The target was the Factor H binding protein C-terminal domain-containing protein from Pseudomonas.

Target sequence: MFNFNGNVTELSGIGETNPATLTFDDLSQQGGQLKNGKMQYYGLNFTVTGSYTAKTSRSFNLQAKAKASDGDERGHGDSSLAISLKSSDGNDNNLDGTVKVLAGGPNVGKTYKMNFARG

Starting antibody Fv, with heavy (HC) and light (LC) chains each numbered sequentially: VH: QVQLVQSGAEVKKPGSSVKVSCKASGGTLDDDIASWVRQAPGQGLEYLGEVNTDYGVTNYNKKFKGRVTITADKSTSTAYMELSSLRSEDTAVYYCARNLVPKTPTQKYPNYWGQGTMVTVSS VL: DVVMTQSPLSLPVTLGQPASISCRSSQSLLDPFGNNGLNWFQQRPGQSPRRLIYKASNRASGVPDRFSGSGSGTDFTLKISRVEAEDVGVYYCMQYYTIQHTFGQGTKLEIK

Here is the predicted structure of the unmutated complex.
Amino acid sequence: MFNFNGNVTELSGIGETNPATLTFDDLSQQGGQLKNGKMQYYGLNFTVTGSYTAKTSRSFNLQAKAKASDGDERGHGDSSLAISLKSSDGNDNNLDGTVKVLAGGPNVGKTYKMNFARG
Amino acid sequence: QVQLVQSGAEVKKPGSSVKVSCKASGGTLDDDIASWVRQAPGQGLEYLGEVNTDYGVTNYNKKFKGRVTITADKSTSTAYMELSSLRSEDTAVYYCARNLVPKTPTQKYPNYWGQGTMVTVSS
Amino acid sequence: DVVMTQSPLSLPVTLGQPASISCRSSQSLLDPFGNNGLNWFQQRPGQSPRRLIYKASNRASGVPDRFSGSGSGTDFTLKISRVEAEDVGVYYCMQYYTIQHTFGQGTKLEIK
């Protein structure tokens, strides 16, 4: 079980930084599909799916989705994010990368950076 | 103290292009967003677009999309704005602004502005 | 696009008296973290703009505490508790909640 606390930082505007969490099950050394991925961000609960590479060059190509009912007071319609992360320490204790908004709310196409530390 | 120095005033003919530079001096900018704003004589402020100087991500005001190109050279701490197909209504002072992402609890989203560059478009 | 509407557009004020400038957006600027995507800028005569307030209520570095921002959602206010001669200029609100950043029309503050 991996549990991360981190920040999502705008690459636009004033560069605002807000908290996020990311969790998923144990990873294969050879890579595979992410299991039981979940993210909390922007007042929403996302289901996170996608693939990751072998531990020697660990990277993640993920998509996060949240239903509109989960974001009634925070967002508009179903939300979808494209997430690209890599292990910055070789031990999967720190993940860094970027996020793009694919759908939901006023900021489709907006890009952020993500920084997660295992905790 | 960081200062933003913009390139000098320009007089251009309609249909030509102009490229304005915005260099940080008196320090290095790291992880910032360079924005461009213009002000026609006697008028208010108008957003043109921005670039994240580390990631190269750009956003443009749709009014200018296709005519505005915003770039950055991180090695020289310089941002650029190029406006093509100039018209007389593009006559304005062009400002750059740079917004730093805070690195410490005491930094409160520092914001720096260049001195402005007058661009005059006339026959 | 989000339309930003300022009032008044012209604000004559007596030195030492308070001043208040309103900014209204055509849609809410409030995010789920409780932050509003709103800046206030000051432009003194013949000078570049400078930021006074970010996130609707946070004073930028080096800005005197006589300046304060308030409001949330669609209605925002910039206040100057005691106007000084150096406060003459034009004040702009700007939303950065969407990627299509938009300014208000500006409010010209003058000493009468």

Nothing was measured in the laboratory: all structures and outcomes were computational predictions.

The first round made the change HC I33E in CDR-H1, where the isoleucine lay against target L11 and S12. The variant ranked far lower than the starting sequence, which remained the parent. It could not be placed reliably on the target, perhaps because burying a charge beside a leucine is costly.

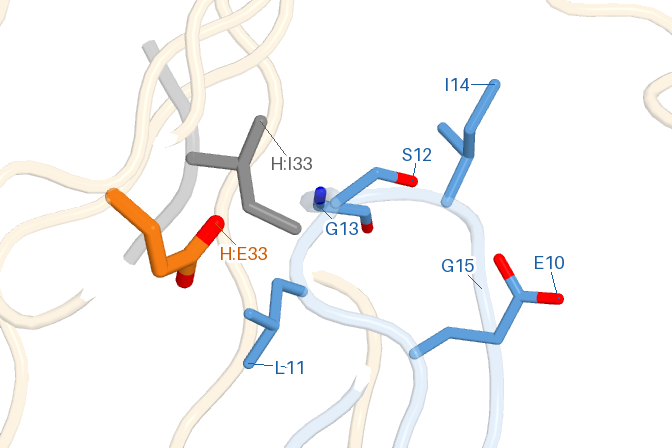
HC I33E near target L11 and S12, with the old side chain gray, the new one orange and target residues blue. Only one of the repeated predictions is pictured each time, with dashes for its possible hydrogen bonds; the text counts only contacts that most of the models share.

LC P32E replaced a CDR-L1 proline resting on target Y42 and R74. The ranking hardly moved, and proline was retained. Glutamate touched both residues but lay near target D72, where repulsion may have offset any attraction to the arginine.

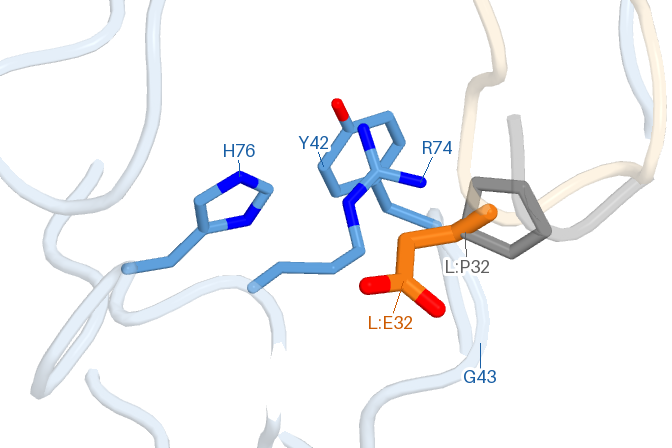
LC P32E with target Y42, R74 and H76.

In CDR-L3, LC I99L altered a residue that contacted target K110. This variant was predicted to bind better and became the parent sequence. Leucine kept that contact and also reached target N107, hydrogen bonding to it through the backbone. Moving the side-chain branch outward may have let the loop settle closer.

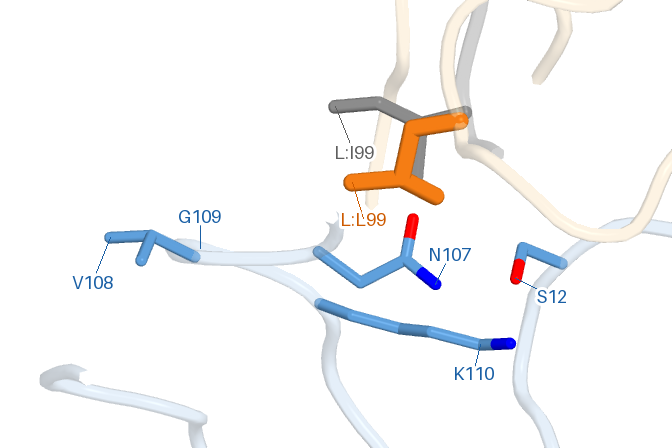
LC I99L with target N107 and K110.

The next round, HC D31Y, replaced the CDR-H1 aspartate that formed a salt bridge with target K113. Predicted binding was much worse, and the change was dropped. No dependable complex emerged, plausibly because a bulky, neutral ring could not replace the charge pair.

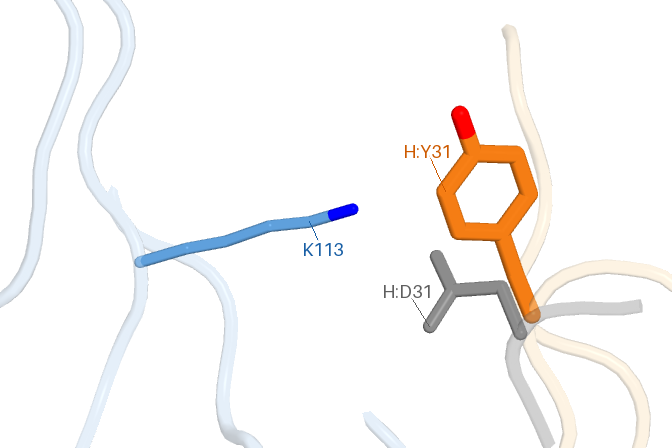
HC D31Y laid onto the parent's pose, beside target K113.

HC I33L/N52H was then combined with LC F33G. HC I33 had touched target L11 and S12, HC N52 in CDR-H2 had touched L11, and LC F33 in CDR-L1 had covered target N18, P19, Y41 and Y42. The combination ranked higher, and all three changes were carried forward. Both HC positions kept their partners, while the glycine only grazed Y42. In CDR-H3, HC V101 gained contact with target T9, and the HC P102 and K103 backbones bonded to target T17 and N7. Hydrogen bonds to target N107 and a contact with T111 were lost. Removing the ring may have made room for CDR-H3, although no single change could be credited.

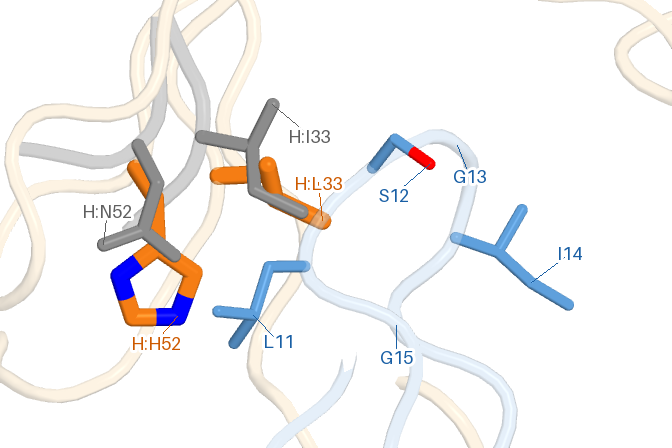
HC I33L/N52H with target L11, S12 and G13.

LC D31T changed a CDR-L1 aspartate that touched and hydrogen bonded to target Y42 while lying near the like-charged target E16. It ranked far below the parent sequence and was discarded. Its binding geometry was uncertain, but in this setting the aspartate's hydrogen bond, or its support of the loop, may have outweighed the repulsion.

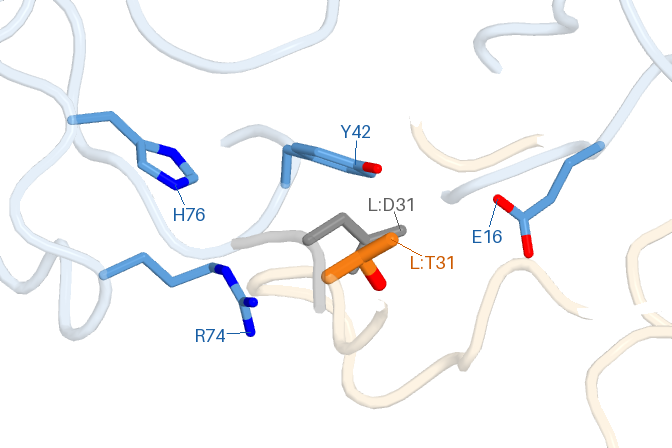
LC D31T with target E16 and Y42.

LC L30M/G33D/Y54R altered two CDR-L1 residues that brushed target R74 and Y42, respectively, and a framework tyrosine lying against target I14. The variant was predicted to bind much worse and was not kept. With no reliable structure, the cause remained open; one candidate was the charged arginine introduced beside hydrophobic I14.

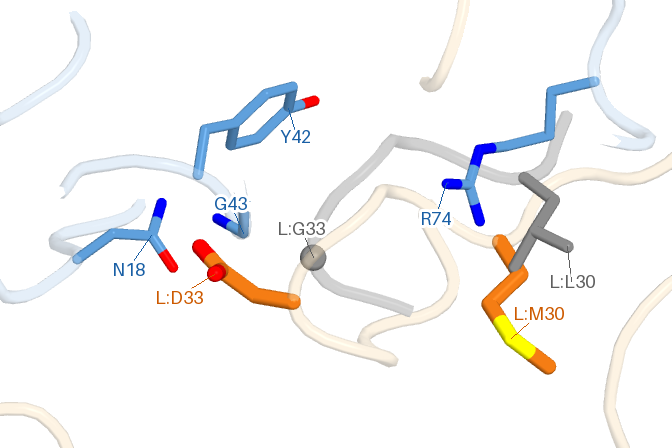
LC L30M/G33D with target N18, Y42 and R74.

HC L33K placed lysine where leucine met target L11 and S12. The ranking fell steeply, so leucine stayed. As with glutamate, no convincing complex was obtained, suggesting that this site tolerated neither charge.

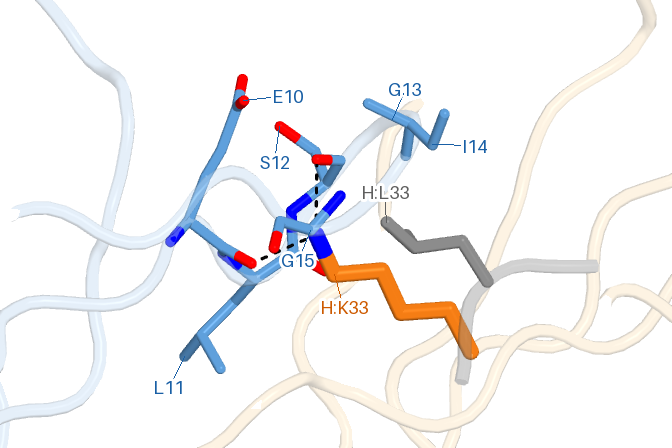
HC L33K with target E10, L11 and S12.

Another round introduced LC P32D/G33D/N35R into CDR-L1. The proline had contacted target Y42, L44 and H76, the glycine had skimmed Y42, and the asparagine had hydrogen bonded to target E16. This set ranked far lower and was set aside. LC D32 nevertheless formed a salt bridge with target R74, LC D33 touched Y42, and LC R35 lay against E16 and bonded to target N18. These gains may not have repaid the lost proline packing and CDR-H3's lost hydrogen bonds to target N7 and T17.

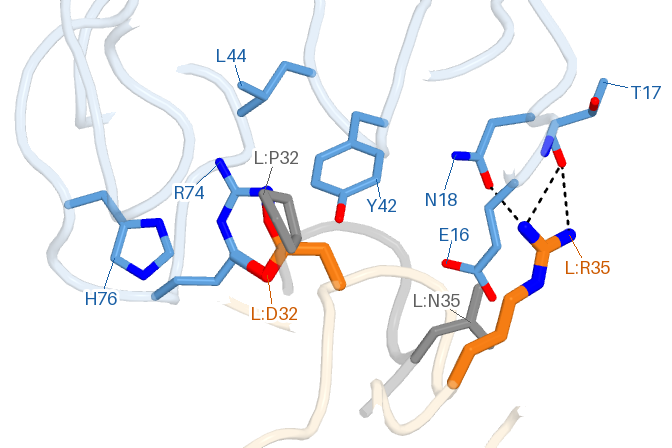
LC P32D/N35R with target E16, N18, Y42 and R74.

With HC L33P, proline took the place of the leucine on target L11 and S12. Binding was predicted to be far worse, and the parent sequence stood. Proline reached both residues, but the antibody shifted, losing the HC E50 hydrogen bond to the target G13 backbone and HC contacts with target I14 and T9. Its constrained backbone probably distorted CDR-H1.

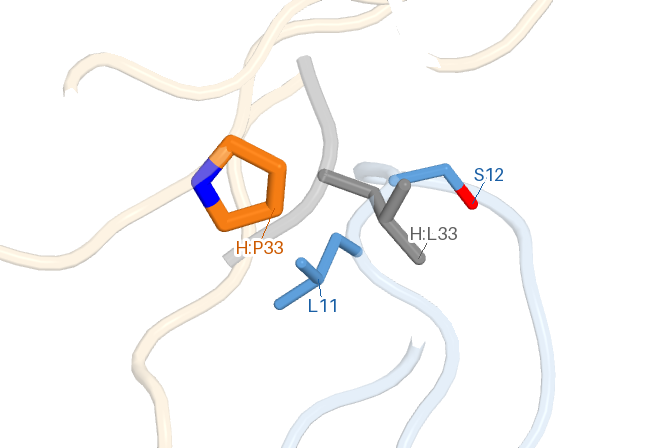
HC L33P at target L11 and S12, with the parent laid onto the new pose.

HC L33I, at the same contact, was next joined with LC D31T/P32Y, where aspartate had bonded to target Y42 and proline had touched Y42, L44 and H76. The variant ranked about level with the parent sequence and was not adopted. Isoleucine kept leucine's partners, and threonine still touched Y42. The tyrosine retained proline's contacts and hydrogen bonded to target D72 and the G77 backbone, while the backbones of both LC residues bonded to target R74. These additions may have compensated for LC D31T, so damaging alone, and for lost CDR-H3 bonds to target N7 and T17.

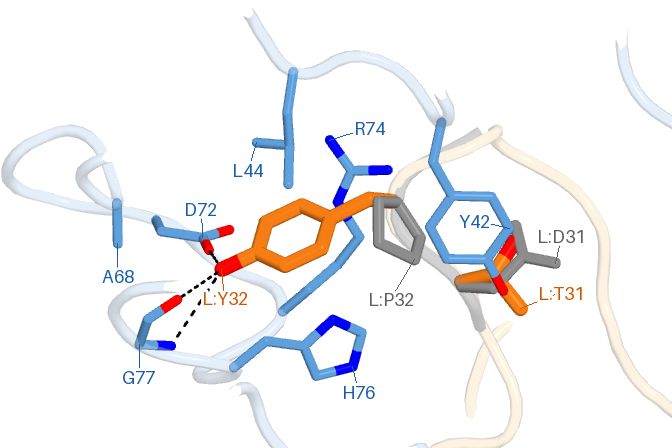
LC D31T/P32Y with target Y42, D72, R74 and G77.

LC G34S added a small polar side chain at a CDR-L1 position with no persistent target contact. Predicted binding was essentially unchanged, and glycine remained. Serine did not engage the target either, which probably explained the tolerance, although neighbouring LC N35 lost its packing against target E16.

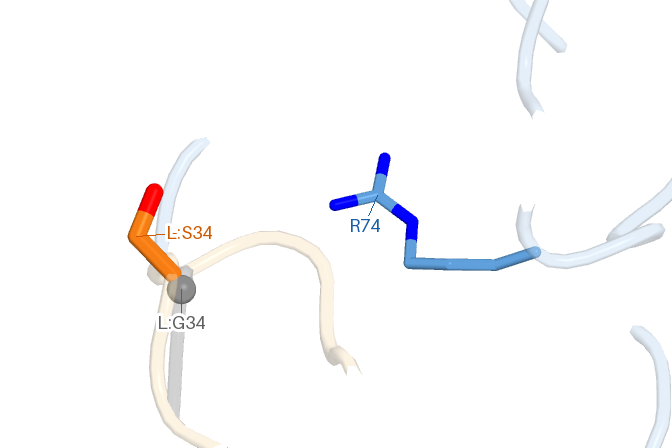
LC G34S with target R74.

HC P110V exchanged a CDR-H3 proline that likewise lacked a stable contact. The variant ranked higher and became the parent sequence. Valine also stayed clear of the target, while HC K103 lost its bond to target N7 and HC Y109 its contact with target G15. The contacts did not explain the gain; a less constrained loop was one possibility.

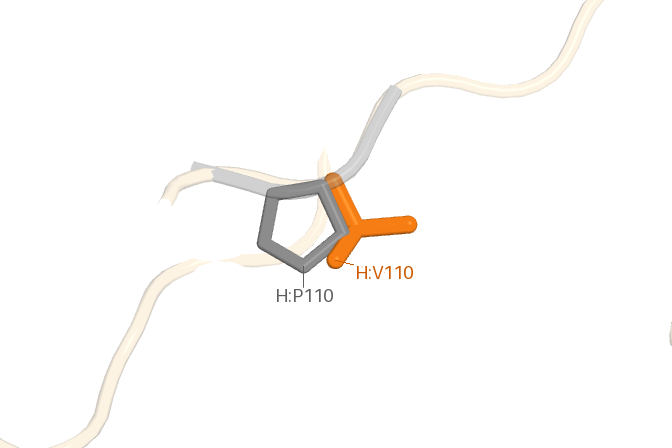
HC P110V, with no target residue near enough to be drawn.

LC Y96V shortened a CDR-L3 residue that leaned on target I14. It was predicted to bind worse, so tyrosine was kept. Valine appeared too short to reach I14, and HC N99 also lost contact with that residue, as did HC P105 with target T17 and N18.

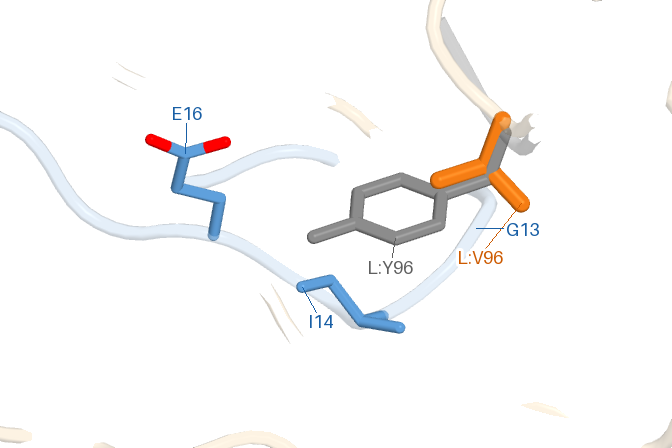
LC Y96V with target G13, I14 and E16.

The best design carried HC I33L/N52H/P110V and LC F33G/I99L. It ranked far higher than the start, with a confidently predicted interface.

Final sequence: VH: QVQLVQSGAEVKKPGSSVKVSCKASGGTLDDDLASWVRQAPGQGLEYLGEVHTDYGVTNYNKKFKGRVTITADKSTSTAYMELSSLRSEDTAVYYCARNLVPKTPTQKYVNYWGQGTMVTVSS VL: DVVMTQSPLSLPVTLGQPASISCRSSQSLLDPGGNNGLNWFQQRPGQSPRRLIYKASNRASGVPDRFSGSGSGTDFTLKISRVEAEDVGVYYCMQYYTLQHTFGQGTKLEIK

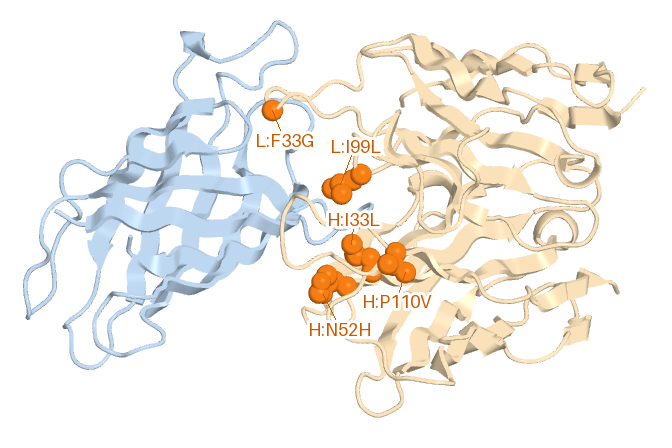
The final complex, with the target pale blue, the antibody pale orange and side chains differing from the start as orange spheres.

Overall, the predictions favored a binder that enclosed the target loop from L11 to E16. Target L11 was met by HC L33, H52 and Y55, and HC position 33 suited leucine or isoleucine. Target I14 was surrounded by tyrosines at LC 54, LC 96 and HC 109, while HC E50 and N99 bonded to the adjacent G13 backbone. At the edges, the predictions preferred aspartate at HC 31 opposite target K113, leucine at LC 99 against target K110, and aspartate at LC 31 near target Y42, where threonine was tolerated only alongside other changes. Away from the contacts, valine was favored over proline at HC 110. The predictions argued against charge or proline at HC 33, shrinking LC Y96, and introducing several charges at once in and around CDR-L1, even when a new salt bridge resulted.